The starting binder, a 75-residue minibinder, covered a largely helical patch on the TrfB transcriptional repressor from Burkholderia. Small and hydrophobic side chains lay near the middle of this surface, with lysines and an arginine alongside. Every structure and binding effect described here was inferred by computation, not observed in an experiment.

Target sequence: MLNHENQSTIRLSEEQFAQAIAKSPRMVEKTRAIAHALLVEGRPPADLAAKYDLSLARLSQIGTKVYNDYLADVQYPPDWVKAEVIAPSDMLEEFRAQVESRRLEYFANPPAPAARKRRPKKVG

Starting binder: QEEFVFDGKYEGYYLSALLRSNGKVTLYAFRADDDDDDDNVTPVLQVEVDANINSPDEIARFRRIFREKIEELRQ

A model of the two together, with the target as the first chain:
Amino acid sequence: MLNHENQSTIRLSEEQFAQAIAKSPRMVEKTRAIAHALLVEGRPPADLAAKYDLSLARLSQIGTKVYNDYLADVQYPPDWVKAEVIAPSDMLEEFRAQVESRRLEYFANPPAPAARKRRPKKVG
Amino acid sequence: QEEFVFDGKYEGYYLSALLRSNGKVTLYAFRADDDDDDDNVTPVLQVEVDANINSPDEIARFRRIFREKIEELRQ
């Protein structure tokens, strides 16, 4: 979902975008509209460069900053770990989708603090 | 068509790769603390390379290029 393999279609949902933009409350409306066009609407950088009379470098800067602001705010359940893996790309895409689904489920229905018994590890 | 194909962060820099319509890839690096509202940006790194962006080796190569250049800038 957020991964670096979405090279041609790095996208955020409206909710993810709002989360990222909240980190820059003083961002001018023009820059915010450009970030939205890049990351939510998926518009080609060349079209936006022409529309706003901006360089491709500036567009890259805007998109990368907002995307990394989103990534910095991503929260994970407390027992999750970070790991690097090498695997076929189709397996990684499916795995990333499952990971994101589980992450969203956790935060949509968080367990009550301190009241829940920990699940035992199923296999060693 | 032109598309952003890589984004990352390294040691206070934002990293980006743009696939150009001519088939080349432009690698950009920006300071993470640059002014959000200055439309006149000069990237600290801007280079064009030939690349097969679908290859996992190319992404690793981009990261090495970024790391080497950014470490030079930190001196």

The binder laid two strands across the patch. On the first, Y14 met the target's T64, K65 and N68, while L18 met P45 and L56. On the second, Y28 and F30 covered the target's A57 and S60. An aspartate-rich binder loop reached toward K30 and R58, and the binder's F4 and D7 added contacts from near its N-terminus. Each variant was compared with the baseline, the best design up to that point.

## Variant 1: P43V

The binder's P43 sat in a loop, resting against the target's A57. Replacing it with valine was predicted to diminish binding. Valine only grazed A57, and the binder's D39 lost its contacts with the target's K30 and L54, while D7 lost packing against T64. Proline's rigid ring may have helped hold the preceding loop in place.

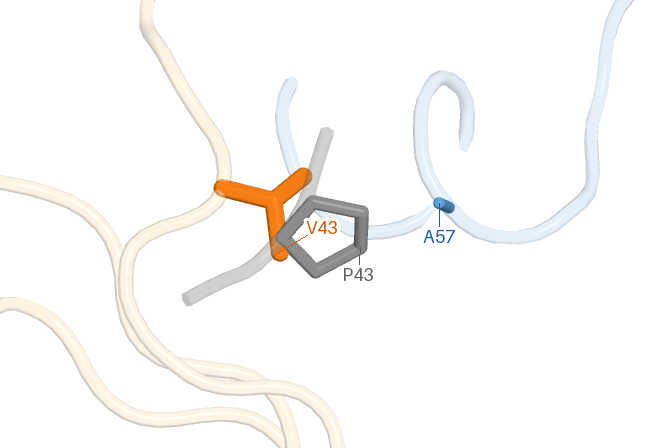
P43V beside the target's A57, with the old side chain in gray, the new one in orange and target residues in blue. These views use one predicted model apiece and draw its polar contacts as dashes; some don't hold up in repeat predictions, and the text doesn't count them.

## Variant 2: R20W

R20, on the binder's first strand, made only glancing contact with the target's L56. With tryptophan there, the design ranked about the same. The large ring did settle against L56, but the binder's D7 lost its hold on the target's I10 and T64, so gain and loss may have cancelled.

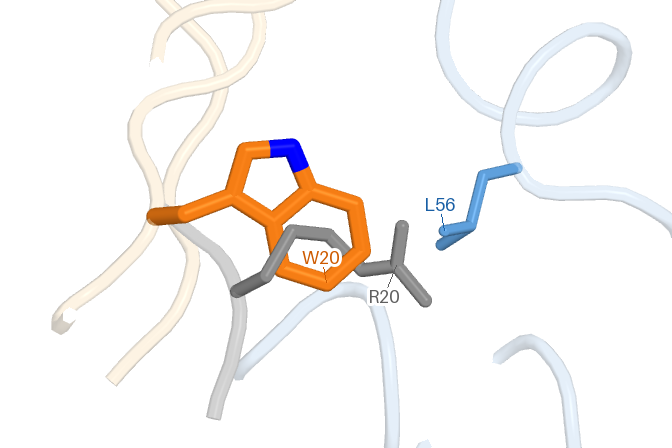
R20W with the target's L56.

## Variant 3: Y28Q

On the second strand, the binder's Y28 lay over the target's A57 and S60. The glutamine variant ranked far worse. No reliable placement of the binder emerged, so there were no new contacts to interpret. A broad aromatic ring can cover small residues on a helix, and a flexible, polar glutamine was probably a poor substitute.

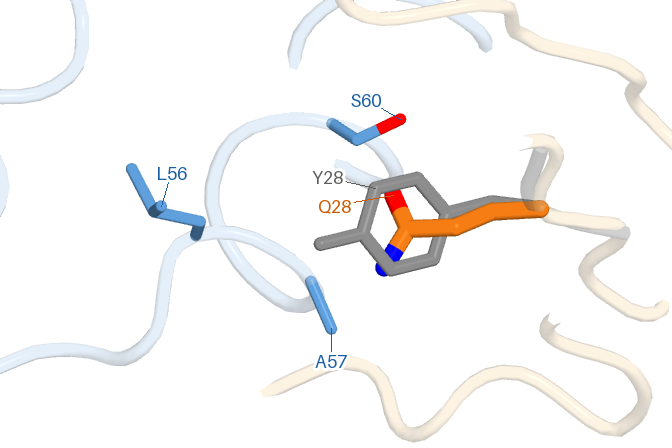
Y28Q, with the variant overlaid on the earlier design's pose, near the target's L56, A57 and S60.

## Variant 4: F6P

F6, in a loop near the binder's N-terminus, had no consistent contact with the target. Proline here was predicted to boost binding, and the variant became the baseline.

The proline had no lasting contact either, but the binder repositioned. Its F4 left the target's L38, P45 and S60. Meanwhile, its L18 met the target's N3, L19 formed a backbone-to-backbone hydrogen bond with N3, and D36 bonded to S24. By restricting the loop, proline may have favored an arrangement in which the first strand could pair with the target's N-terminus.

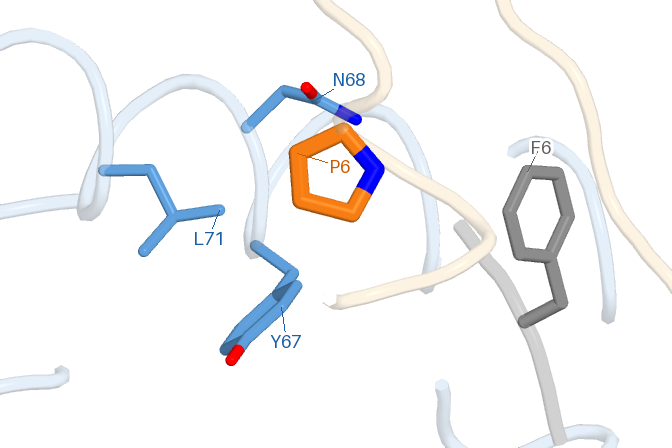
F6P, with the old binder overlaid on the new pose, near the target's Y67, N68 and L71.

## Variant 5: D38N

The binder's D38, in the acidic loop, brushed the target's R58 and Q61. Swapping it for neutral asparagine gave a design that ranked worse. Asparagine made the same faint contacts, but the binder moved, and L18 and L19 parted from the target's N3. Weaker attraction to R58 might have contributed, though the local contacts did not explain the rearrangement.

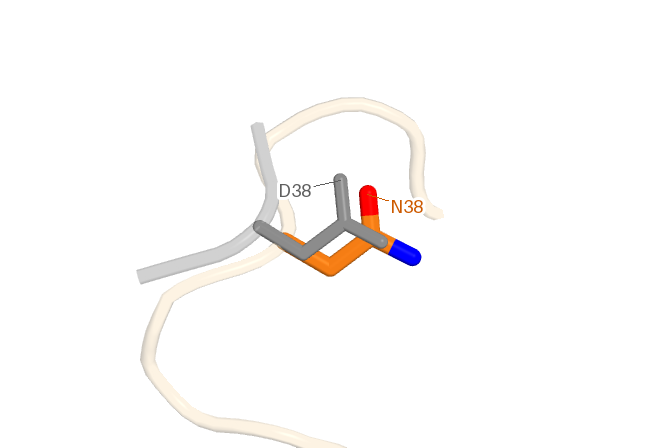
D38N, with no target residue close enough to be drawn.

## Variant 6: L18I

In the baseline, the binder's L18 lay against the target's N3 and L56. Its isomer isoleucine was predicted to diminish binding. The new side chain met P45 and L56 as the binder slid toward its earlier arrangement. F4 returned to the target's L38 and S60, and L19's backbone bond to N3 disappeared. Branching next to the backbone may have fitted poorly beside N3.

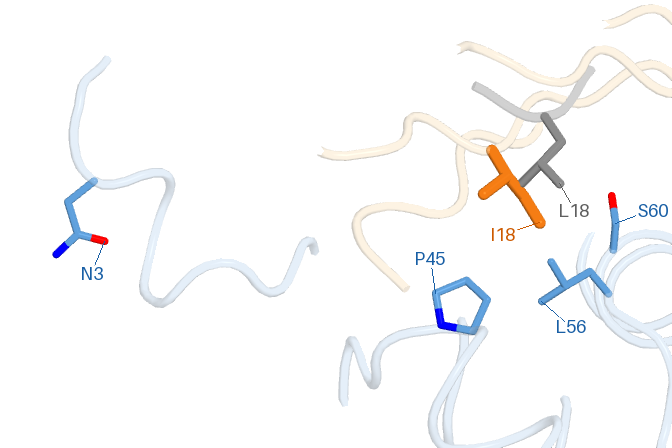
L18I among the target's N3, P45, L56 and S60.

## Variant 7: D37Q

From the acidic loop, the binder's D37 nestled against the target's M27 and V28, hydrogen bonding to T31 and the V28 backbone. Glutamine in its place ranked worse. It bonded to the backbone of R26 instead, and the binder shifted, gaining contacts through E2 and E3 but losing those with the target's N3. A short carboxylate is well suited to capping the start of a helix, which was probably D37's role near T31.

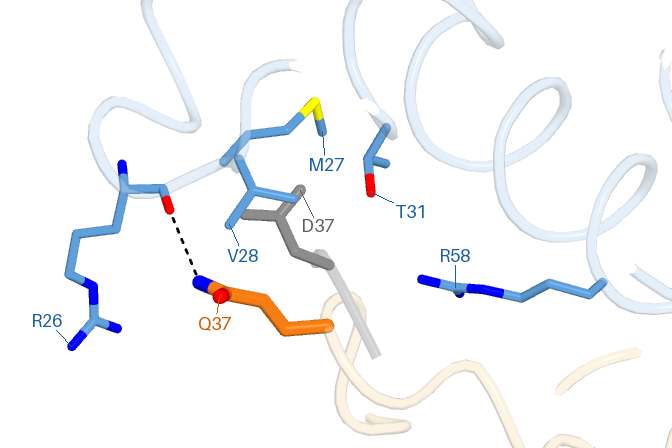
D37Q with the target's R26, M27, V28, T31 and R58.

## Variant 8: R20E

This edit reversed the charge of the binder's R20, which still only skimmed the target's L56. The result ranked worse. Glutamate made slight contact with the target's H4, the binder moved, and neighboring L19 lost its backbone bond to N3. Since uncharged tryptophan had been tolerated in the starting design, the trouble was perhaps the added negative charge near the target's E5.

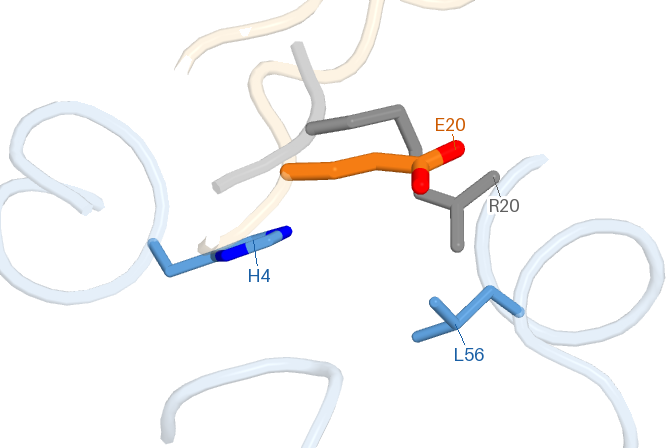
R20E with the target's H4 and L56.

## Variant 9: I53L

The binder's I53, in a loop, had a marginal contact with the target's H4. Leucine left predicted binding essentially unchanged. It grazed L2 instead, suggesting that this position lay too far toward the rim for a change of shape to matter much.

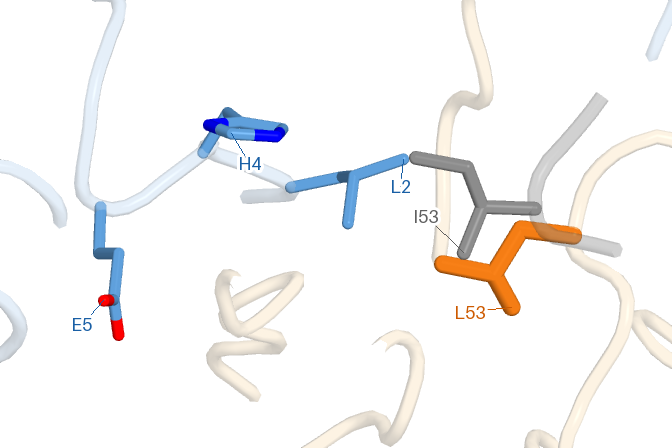
I53L near the target's L2, H4 and E5.

## Variant 10: D37W

Here tryptophan replaced the binder's D37, removing the carboxylate that sat by the target's M27 and bonded to V28 and T31. The edit was predicted to diminish binding. The ring lay against M27, T31 and K65, and the residue's backbone bonded to R58. However, aspartate's hydrogen bonds were gone, as were those from the binder's D34 to Q61 and D36 to S24. As with glutamine, a larger side chain apparently could not replace the compact polar fit.

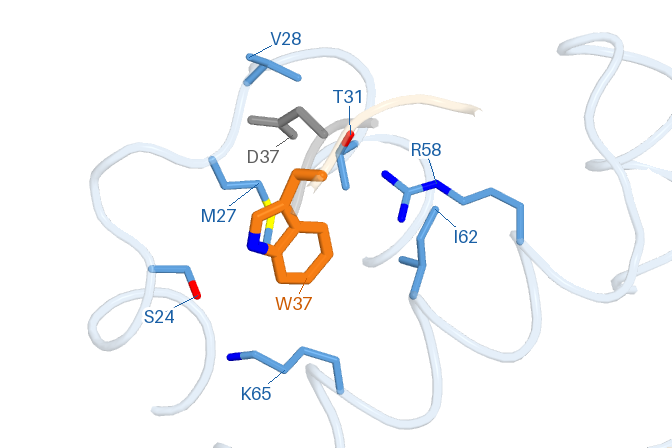
D37W among the target's S24, M27, V28, T31, R58, I62 and K65.

## Variant 11: D35N

D35, also in the binder's acidic loop, was only just within reach of the target's R58. The asparagine variant ranked level with the baseline. It kept that faint contact, so this particular charge seemed to contribute little.

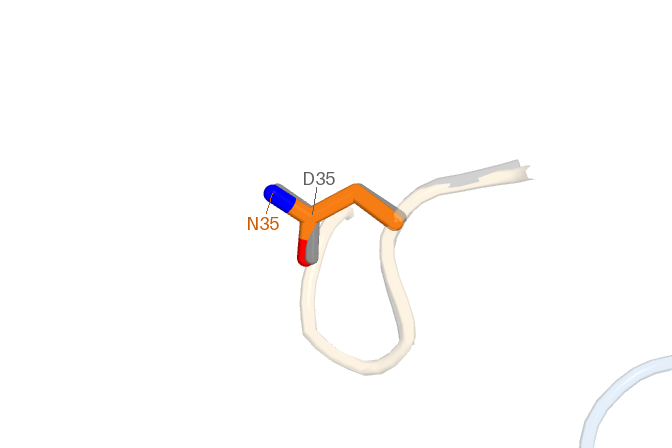
D35N, with no target residue near enough to appear.

## Variant 12: L18P

Proline was put in place of the binder's L18, the strand residue lying against the target's N3 and L56. This design ranked worse. Proline found no regular partner, the binder changed position, and L19's backbone bond to N3 was lost, along with bonds from S16 to T64 and D36 to S24. Lacking a backbone NH and having restricted angles, proline probably distorted the strand.

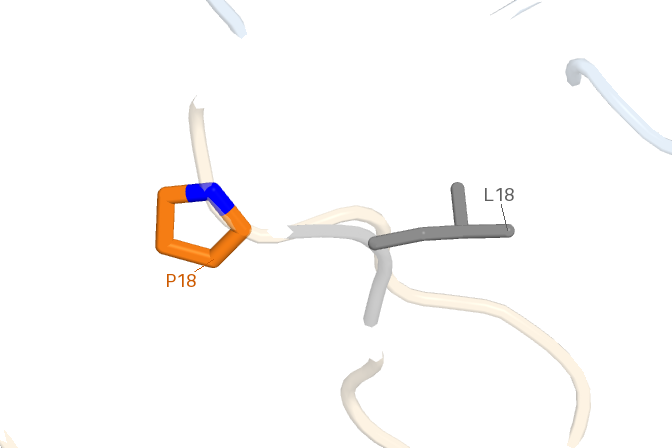
L18P, with the old binder overlaid on the new pose and no target residue close enough to be drawn.

## Variant 13: E3Y

The binder's E3, in its N-terminal loop, had no persistent partner on the target. Tyrosine made no appreciable difference to predicted binding. The ring reached the target's L2, but an added contact from a presumably mobile end of the chain seemed to be worth little.

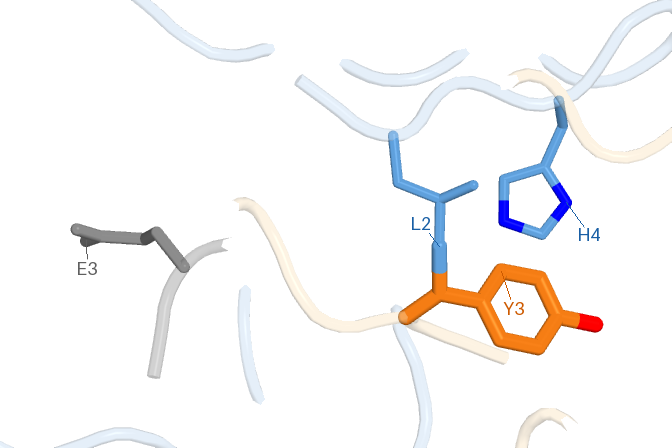
E3Y, with the old binder overlaid on the new pose, near the target's L2 and H4.

## Variant 14: L18D

This edit put a small, charged aspartate at the binder's L18, between the target's N3 and L56. The variant ranked about the same as the baseline. Aspartate gave up L56 but stayed against N3 and hydrogen bonded to both N3 and S60, while the binder's S16 switched its bond from T64 to S60. Hydrophobicity was evidently optional here. Leucine and aspartate both maintained contact with N3, whereas isoleucine and proline did not, which may explain the pattern.

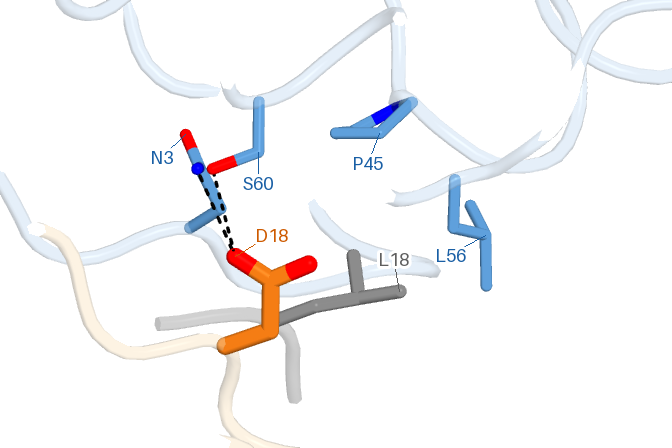
L18D among the target's N3, P45, L56 and S60.

## Variant 15: D36K

The binder's D36 formed a salt bridge with the target's K65, bonded to S24, touched M27 and used its backbone to bond to R58. Reversing its charge with lysine left the ranking about where it was. Lysine held none of those contacts, but the binder's D37 gained a salt bridge with R58 and the D38 backbone bonded to the same arginine. The neighboring aspartates appeared to compensate.

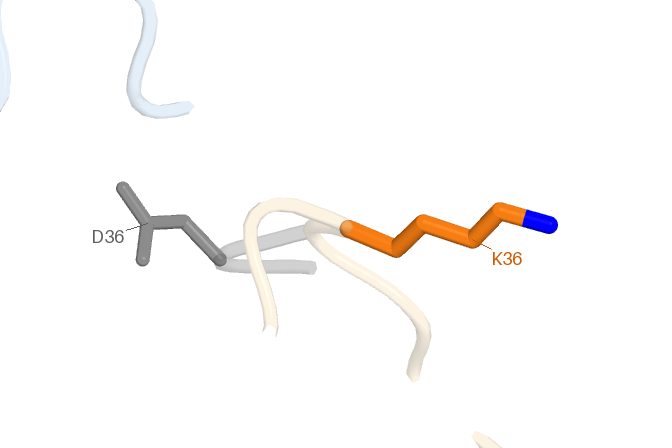
D36K, with the old binder overlaid on the new pose and no target residue within drawing range.

## Variant 16: A17V

A17, on the binder's first strand, made only light contact with the target's N3. Valine was predicted to boost binding, and this design took over as the baseline, carrying F6P/A17V.

V17 formed backbone-to-backbone hydrogen bonds with the target's M1 and N3, and its side chain rested against L2. Valine favors an extended backbone, so it probably steadied the strand pairing while adding a modest hydrophobic contact.

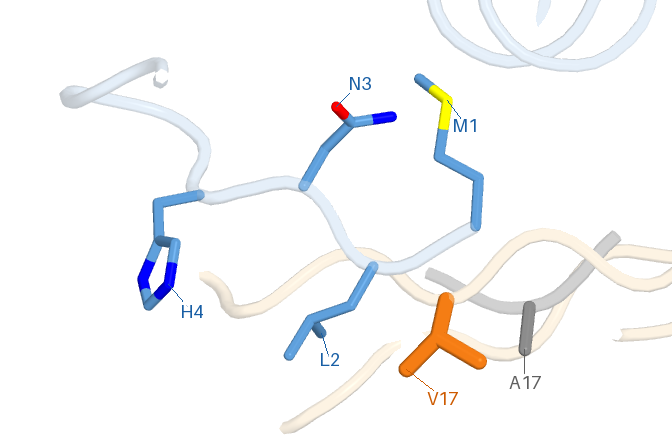
A17V alongside the target's M1, L2, N3 and H4.

## Variant 17: D39S

The binder's D39 made salt bridges with the target's K30 and R58 and lay against L54. With serine, the design ranked worse. The shorter, neutral side chain merely brushed L54 and R58, and nearby D37 lost its contacts with M27 and V28. Despite some new packing elsewhere, losing the charge pairs seemed to loosen this part of the loop.

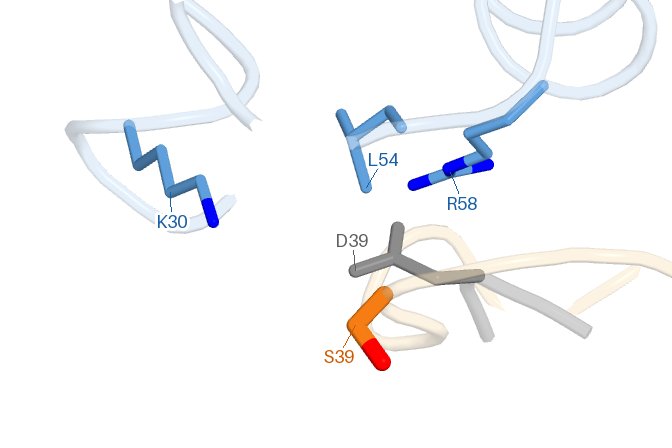
D39S with the target's K30, L54 and R58.

## Variant 18: V17Y

Tyrosine replaced the binder's V17, which paired with the backbone of the target's M1 and N3 and touched L2. Predicted binding diminished. Tyrosine made no dependable contact, the binder's L15 lost its backbone bond to M1, and L18 left N3 and E5. The binder shifted, with F4 back against the target's L38 and S60. Tyrosine also suits strands, so its bulk was the likelier obstacle.

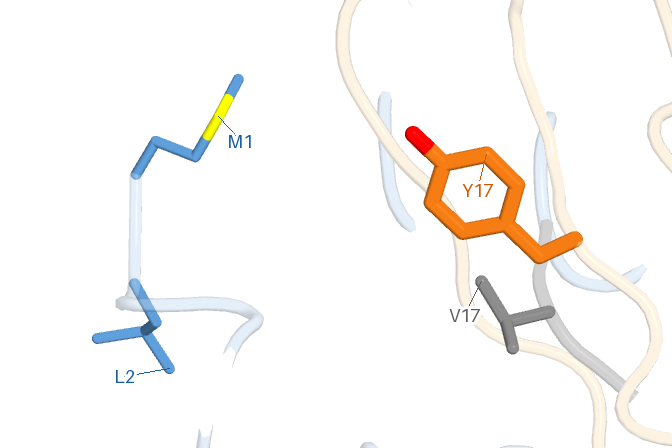
V17Y near the target's M1 and L2.

## What the target wants from a binder

The best design was F6P/A17V, which ranked far better than the start and had a confidently predicted interface.

Final binder: QEEFVPDGKYEGYYLSVLLRSNGKVTLYAFRADDDDDDDNVTPVLQVEVDANINSPDEIARFRRIFREKIEELRQ

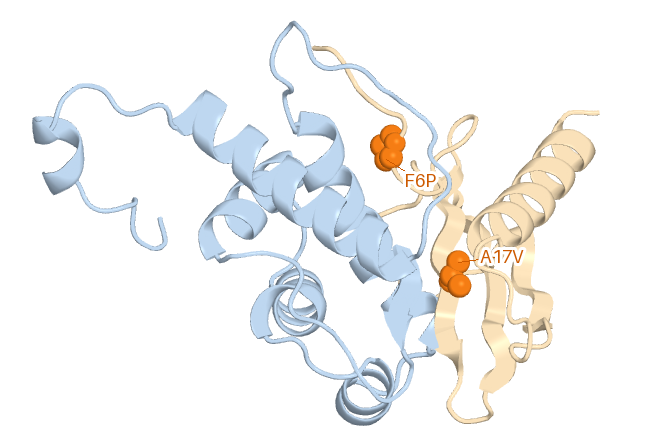
The final complex, with the target in pale blue, the binder in pale orange and the side chains that differ from the start as orange spheres.

The predictions favored a binder strand paired with the target's N-terminus, using the backbones of L15, V17 and L19 to bond along M1 to E5. Compact, branched valine suited binder position 17 better than alanine or tyrosine. Position 18 accepted leucine or aspartate, but isoleucine and proline were disfavored. R20 ended up in a salt bridge with the target's E5, another reason to avoid an acid there. Proline at position 6 appeared to support this arrangement indirectly.

Over the target's helical face, the predictions favored keeping the aromatic Y28 against A57 and S60, and preferred proline to valine at nearby position 43. The binder's Y14, F30 and V41 also covered this face, although none was varied.

In the acidic loop, the favored choices were a short aspartate at 37 for the target's V28 and T31, another at 39 for K30 and R58, and a retained charge at 38. Positions 35 and 36 were more forgiving. Large aromatics added at positions 3, 17, 20 and 37 brought no predicted gain, so the models favored preserving strand pairing and well-placed carboxylates over adding bulk.